# Sequence changes in a minibinder against an RNA polymerase sigma factor

The target is an RNA polymerase sigma factor from Planctomycetota.

Target sequence: MDTDSETFVIRAAQDGSEQAWRQLFERHFDAVYRFCVALAGARHDLAEELTQQAFVTAARRIHRFDPSRATFRAWLFGIVKNRQMAIRTSEQRRKRHEESSAKRSSETVRQEEPDLRVHEALARLPSRYRMVLEAKYLRGLSMKEIAADNSASIEAIESLLRRARAGFAREYEQIRTLD

Starting binder sequence: MEELAKNYLEILEKIYKKGIKSPELEKKMKNQIEKLKEALENPDDEEKMVDVVLEASSVKAELMGYMVLNGE

Backbone model:
């Protein structure tokens, strides 16, 4: 699946092909959603909102996408980042208002989601560890791709992943035991 | 890790029983459920537990995205 094959699909979607747009959406949805979860701090309601808004925006703006300037996936991530800033600003205003009243709410029905703990632990890692775990698990890159991206041997990446996974376990245990 | 793996297993099993129209995602989900069950048989294997938990987080994210797209 190289850039030339996707370029044909992108041009068809720019020309109004609903099937081509759906193909792009399905191909990239998973990566975009994982990115949104990472940005939303494991708040799944925000991740879903970010994802939906990003693809609505992408559908509206696909006529303006220029493959010579960016890959389609990079373009989608840029749209996500722009939406994330808008949602964070709105969330901060709501949080300030709710903190004055919602701090007293009775037991919240909110169940602790496993994704919240995973993403908090990832956020506490040194950046090199976090980036390699994100590449492997969130972006779904092969060992070969990760090694190439880092100008490293597969064996070096395996060793780094092993250390990164151990670091993740330590950070997760700290989160579990925090007062 | 064990608690986290059990949480992902419960979530994925619930989605699997509900059903999903994508055969590719159904296969991924089934494979991940099997991996989670296998890993939980030896919960002291920290490296395997972390690997399977991070994989499960990824599979769950893909499933949630699919359901949003298809109104499920």
């Amino acid at each position: 699946m190289d850039t030339d094959s996707e370029t044909f699909v992108i041009r068809a979607a720019q020309d109004g092909s609903e099937q081509a747009w759906r193909q792009l959406f399905e191909r990239h949805f998973d990566a975009v959603y994982r990115f949104c979860v990472a940005l939303a701090g494991a708040r799944h309601d925000l991740a879903e909102e970010l994802t939906q808004q990003a693809f609505v925006t992408a559908a509206r703006r696909i006529h303006r996408f220029d493959p010579s300037r960016a890959t389609f996936r990079a373009w989608l991530f840029g749209i996500v980042k722009n939406r994330q800033m808008a949602i964070r600003t709105s969330e901060q205003r709501r949080k300030r208002h709710e903190e004055s009243s919602a701090k007293r709410s009775s037991e919240t029905v909110r169940q602790e989601e496993p994704d919240l703990r995973v993403h908090e632990a990832l956020a506490r890692l040194p950046s090199r560890y976090r980036m390699v775990l994100e590449a492997k698990y969130l972006r779904g890159l092969s060992m070969k791709e990760i090694a190439a991206d880092n100008s490293a041997s597969i064996e070096a990446i395996e060793s780094l992943l092993r250390r990164a996974r151990a670091g993740f376990a330590r950070e997760y245990e700290q989160i579990r035991t925090l007062d | 890790m064990e608690e986290l793996a059990k949480n992902y297993l419960e979530i994925l099993e619930k989605i699997y029983k509900k059903g999903i129209k994508s055969p590719e995602l159904e296969k991924k989900m089934k494979n991940q459920i099997e991996k989670l069950k296998e890993a939980l048989e030896n919960p002291d294997d920290e490296e395997k537990m972390v690997d399977v938990v991070l994989e499960a987080s990824s599979v769950k994210a893909e499933l949630m995205g699919y359901m949003v797209l298809n109104g499920e």

All structures and binding effects are predictions drawn from computer-generated interfaces, not measurements.

## The nonpolar face of the binder and its rim

Round 1. As a variant of the parent sequence (the best design so far), p.Val50Glu + p.Met64Lys is predicted to be a much weaker binder. In the parent's helix 3, Val50 rests against target Arg165, Phe168 and Ala169, and Met64 against target Tyr33. The variant has no reliable modelled placement. Charging two nonpolar contacts is a plausible cause, but their effects cannot be separated.

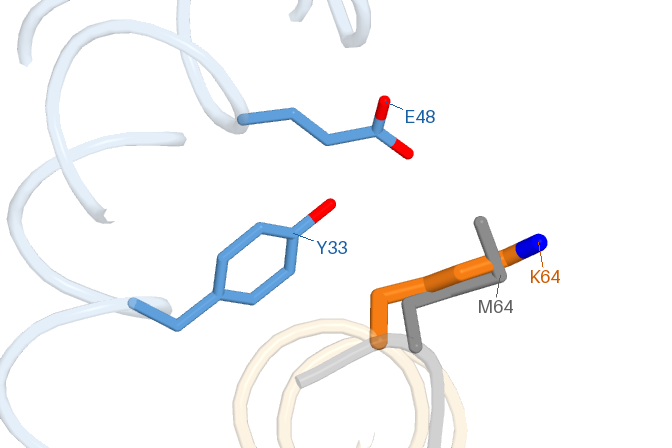
p.Met64Lys near target Tyr33 and Glu48, with the variant overlaid on the parent's pose (old side chain gray, new one orange, target residues blue). Each close-up shows one of several predicted models, with close polar atoms joined by dashes; some don't hold up in repeat predictions, and the text doesn't count them.

Round 2. The change p.Glu55Tyr likely favors complex formation and is carried forward. Both the old and new helix 3 side chains lie against target Tyr137. An uncharged residue may suit that ring better than a carboxylate does. The predicted gain comes even though binder Tyr8 loses its packing on target Asp115, and binder Glu47 its salt bridge to target Arg162.

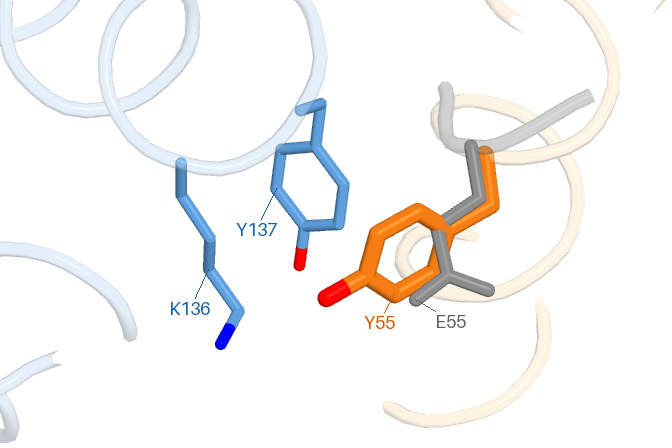
p.Glu55Tyr beside target Lys136 and Tyr137.

Round 3. p.Leu4Glu is expected to weaken the complex greatly. Leu4, in helix 1, contacts target Pro114, Val118 and Tyr172. Glutamate keeps Pro114 and Tyr172, even hydrogen bonding to the latter, but loses Val118. The new bond probably cannot repay the cost of placing a charge in this hydrophobic patch.

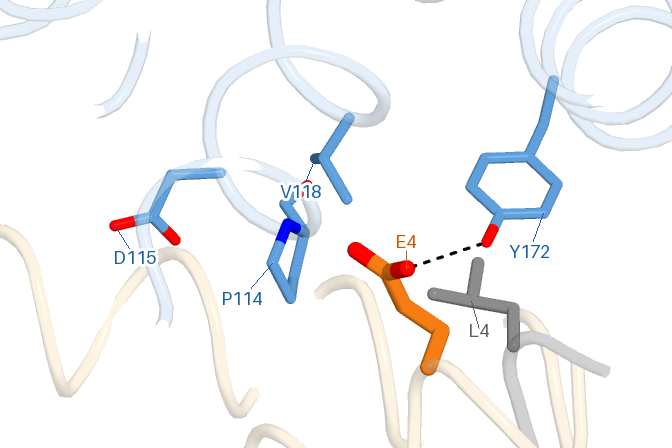
p.Leu4Glu among target Pro114, Asp115, Val118 and Tyr172.

Round 4. The p.Leu54Tyr variant is modelled to bind far less strongly than the parent sequence. Leu54, in helix 3, nestles among target Leu133, Tyr137 and Phe168, whereas no dependable complex emerges with tyrosine. The pocket may be unable to accommodate a rigid ring tipped with a hydroxyl.

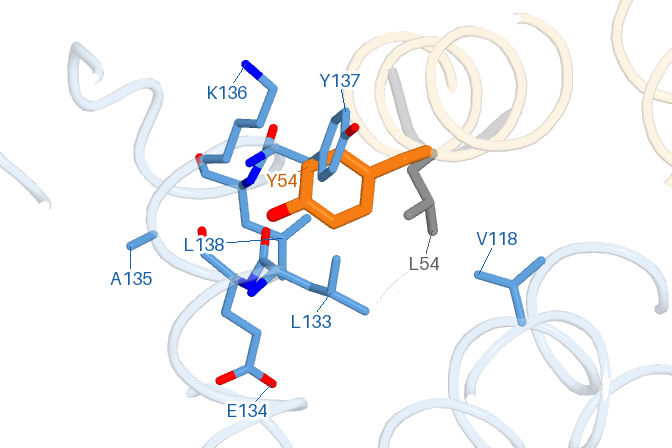
p.Leu54Tyr overlaid on the parent's pose, near target Val118, Leu133, Tyr137 and Leu138.

## The middle and C-terminal end of helix 3

Round 5. According to the prediction, p.Leu69Glu makes the binder better at holding the target, and it joins the parent sequence. Leu69 has no consistent partner in the preceding design, and glutamate only grazes target Thr57, Arg61 and Asn82. The binder repositions, bringing its Ala61 against target Lys81 and its Val68 against target Trp75. The benefit may come from this new placement, or from making a largely exposed position polar.

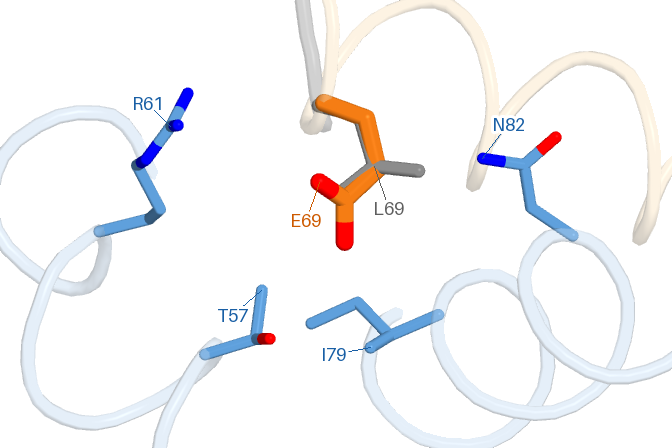
p.Leu69Glu near target Thr57, Arg61, Ile79 and Asn82, with the old binder overlaid on the new pose.

Round 6. Against the target, the p.Tyr55Gln variant is predicted to perform on par with the parent sequence, so Tyr55 stays. Glutamine also leans on target Tyr137, while binder Tyr8 gains packing and a backbone hydrogen bond at target Asp115. A ring therefore seems unnecessary at position 55, and the earlier gain may owe more to removing the negative charge.

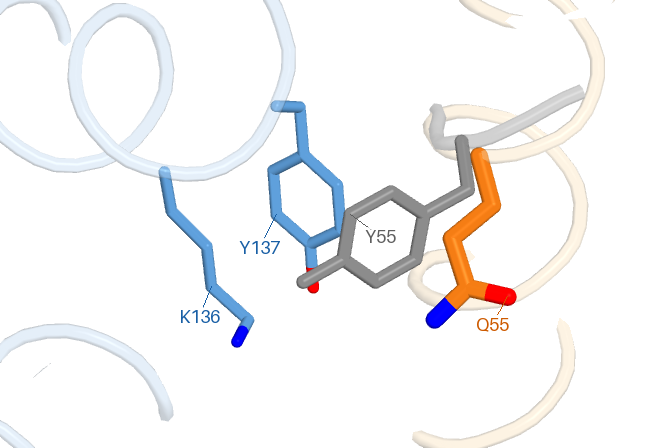
p.Tyr55Gln beside target Lys136 and Tyr137.

Round 7. As a variant of the parent sequence, p.Lys60Ser is predicted to be a weaker binder. Lys60 lies against target Asp115 and forms a salt bridge with it. Serine, short and neutral, hardly reaches target Gln111 or Asp115. Losing both reach and charge probably accounts for the decline.

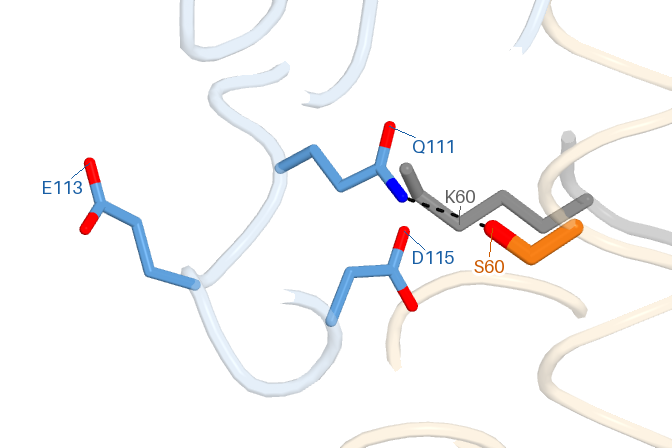
p.Lys60Ser near target Gln111, Glu113 and Asp115.

Round 8. The pair p.Gly65Ala + p.Glu72Val likely leaves complex formation about the same and is not retained. Gly65 skims target Gly78, Ile79 and Asn82, while alanine, in a shifted pose, meets target Tyr33. In the terminal loop, valine gives up the faint contact of Glu72 with target Arg69. Binder Tyr8 gains a hydrogen bond to the target Asp115 backbone, but binder Ser57 loses its bond to Asp115 and binder Val68 leaves target Trp75. These exchanges may cancel out.

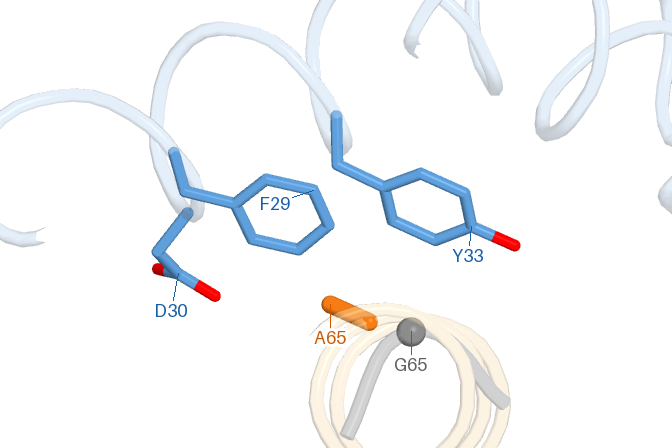
p.Gly65Ala near target Phe29, Asp30 and Tyr33, with the old binder overlaid on the new pose.

## The flanks of the helix 3 contact

Round 9. p.Glu47Trp is expected to weaken the complex. Glu47, early in helix 3, packs against target Arg162 and Arg165 and, in the present parent, forms salt bridges with both. Tryptophan makes only glancing contact with them, and the hydrogen bond from binder Ser57 to target Asp115 disappears. Its bulk may disturb the seating of the helix.

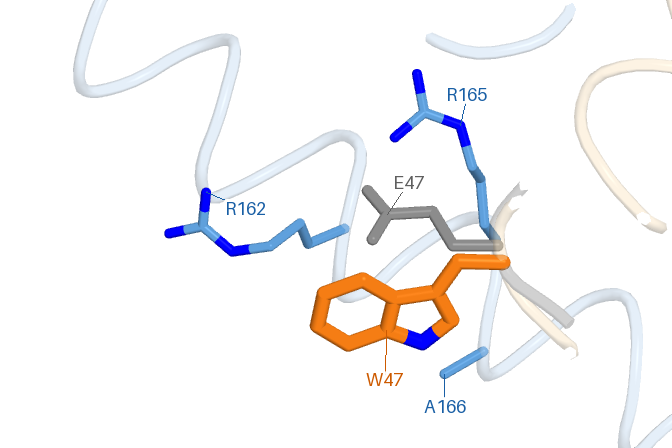
p.Glu47Trp near target Arg162, Arg165 and Ala166.

Round 10. The p.Ala61Val + p.Glu69Leu variant is modelled to bind far less strongly than the parent sequence. The binder moves, so that position 61 exchanges target Lys81 for Phe29, which binder Met64 also contacts. The restored Leu69 again lacks a stable partner, and binder Ser57 and Val68 lose their links to target Asp115 and Trp75, respectively. Reversing round 5 probably contributes, and the branched valine may add crowding, but neither is tested alone here.

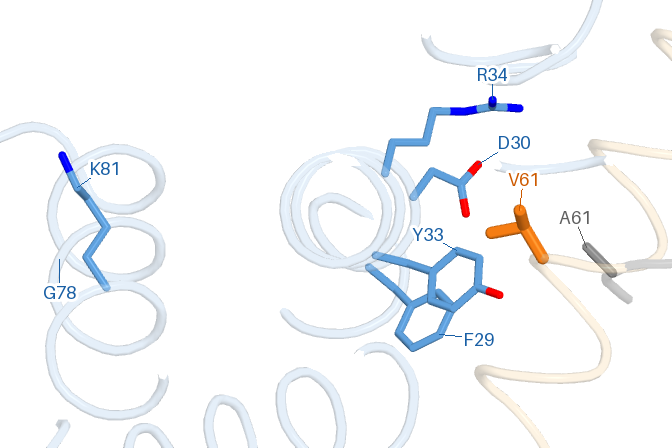
p.Ala61Val near target Phe29, Asp30, Tyr33, Arg34, Gly78 and Lys81.

Round 11. According to the prediction, p.Glu47Gly makes the binder about as good at holding the target as before, and the parent stands. Glycine forfeits the salt bridges to target Arg162 and Arg165, keeping just a trace of contact with Arg165. These ion pairs apparently add little, as is common at a solvent-exposed edge. Their loss is thus unlikely to explain the tryptophan result by itself.

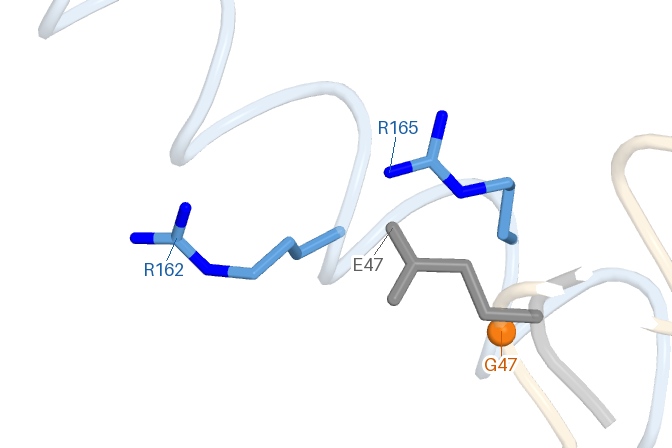
p.Glu47Gly near target Arg162 and Arg165.

## Helix 3 around target Tyr137 and Asp115

Round 12. Against the target, the p.Leu54Phe + p.Tyr55Ile variant is predicted to perform worse than the parent sequence. Phenylalanine retains target Leu133, Tyr137 and Phe168 and adds Val118 and Leu122, while isoleucine stays on Tyr137. However, the pose shifts, binder Ser58 loses its hydrogen bond to the target Tyr137 backbone, and binder Val68 parts from target Trp75. As in round 4, a ring at position 54 may be too large, although isoleucine could share the responsibility.

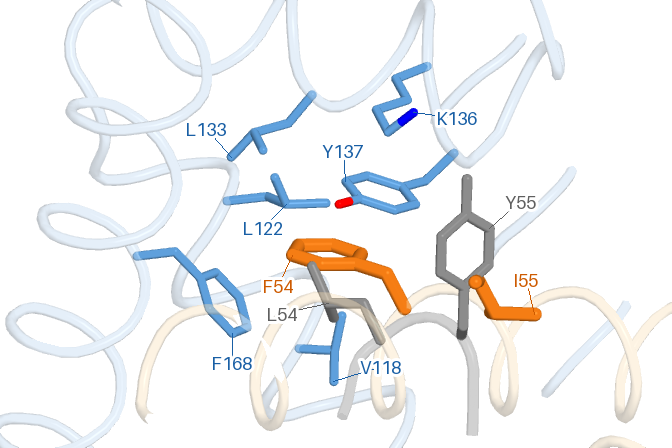
p.Leu54Phe + p.Tyr55Ile among target Val118, Leu122, Leu133, Lys136, Tyr137 and Phe168.

Round 13. As a variant of the parent sequence, p.Tyr55Phe + p.Met67Leu is predicted to be a roughly equal binder and is not adopted. Phenylalanine preserves the contact with target Tyr137 and extends it to Lys136. Further along helix 3, Met67 only brushes target Arg69, and leucine has no regular partner. Neither the Tyr55 hydroxyl nor the methionine appears important.

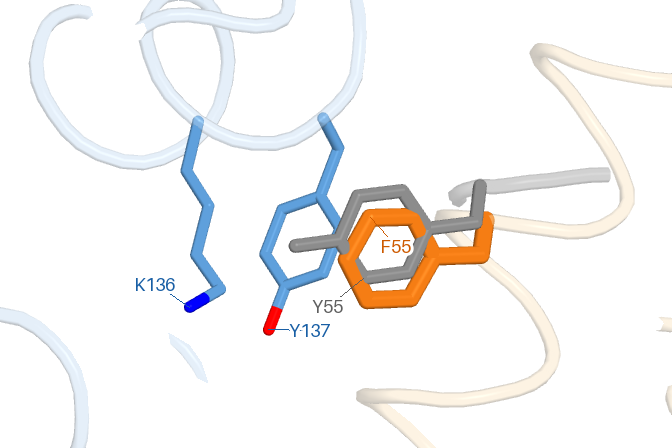
p.Tyr55Phe beside target Lys136 and Tyr137.

Round 14. The pair p.Val53Ile + p.Ser57His likely favors complex formation and is carried forward. Position 53 remains at the fringe of target Val118. Ser57 offers only a hydrogen bond to target Asp115, whereas histidine bonds to Asp115 and His119 and packs against both, as well as Val118. In helix 1, binder Leu4 gains contact with target Arg117, and binder Tyr8 bonds to the target Asp115 backbone. The contacts point to histidine, whose polar ring can both fill space and hydrogen bond, but no variant isolates it.

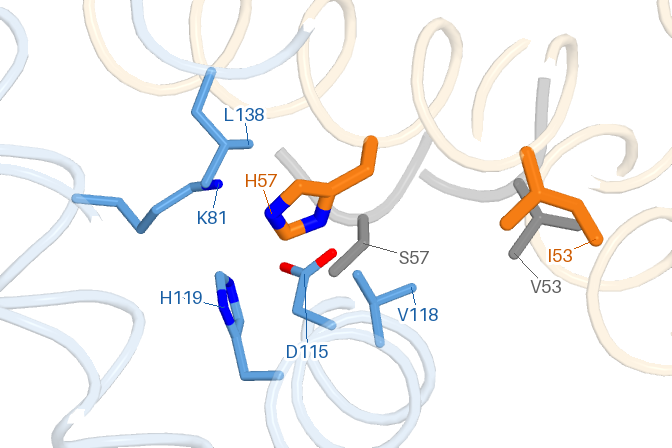
p.Val53Ile + p.Ser57His near target Lys81, Asp115, Val118, His119 and Leu138.

## Helix 3 opposite target Arg165 and Lys81

Round 15. p.Glu47Asp + p.Ala61Gly is expected to leave the complex essentially unchanged and is not kept. Aspartate maintains the salt bridge to target Arg165 but no longer contacts Arg162. Glycine loses the contact of Ala61 with target Lys81 and scarcely reaches target Gly78. Binder Leu4, Val50 and Glu62 also lose packing on target Arg117, Ala169 and Met85, respectively, suggesting that these contacts are peripheral.

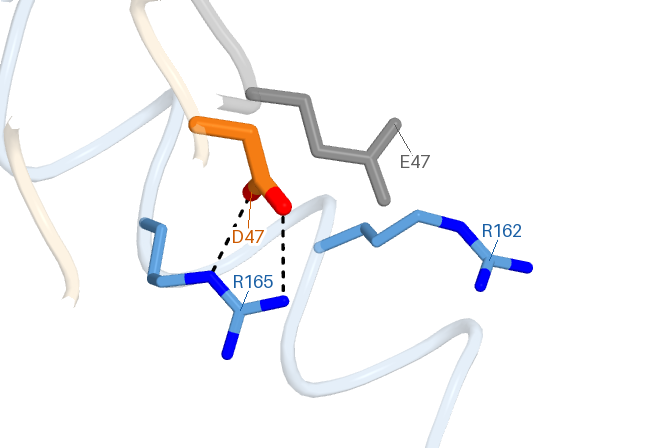
p.Glu47Asp near target Arg162 and Arg165.

## The interface as a whole

The best design is that of round 14, carrying p.Val53Ile + p.Glu55Tyr + p.Ser57His + p.Leu69Glu. It is predicted to bind far better than the starting design, with a confidently modelled interface.

Final binder sequence: MEELAKNYLEILEKIYKKGIKSPELEKKMKNQIEKLKEALENPDDEEKMVDVILYAHSVKAELMGYMVENGE

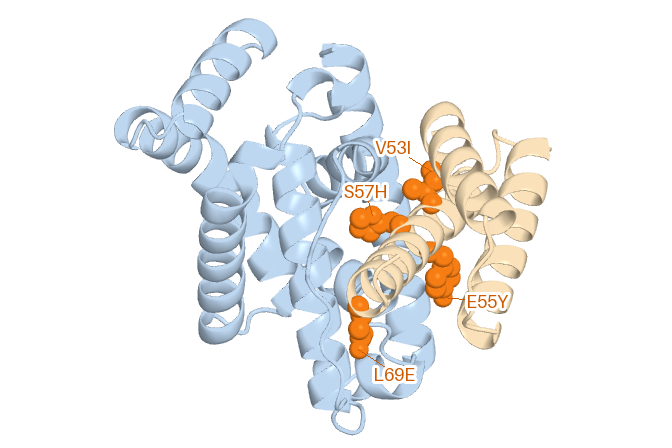
The final complex, with the target pale blue, the binder pale orange and side chains that differ from the start as orange spheres.

The predictions favor an aliphatic core on the binder: Leu4 against target Pro114 and Tyr172, Leu54 among target Leu133, Tyr137 and Phe168, and probably Val50 against target Phe168 and Ala169. Around target Asp115, they favor the long, positive Lys60 and a histidine at position 57, the latter tested only together with Ile53. Binder position 55, against target Tyr137, does well with uncharged tyrosine, glutamine or phenylalanine. Position 69 does better with glutamate than leucine, and position 47 tolerates glutamate, aspartate or glycine.

The predictions argue against a negative charge at binder position 4, a ring at 54, tryptophan at 47 and serine at 60. They also disfavor charging positions 50 and 64 together, and combining valine at 61 with leucine at 69.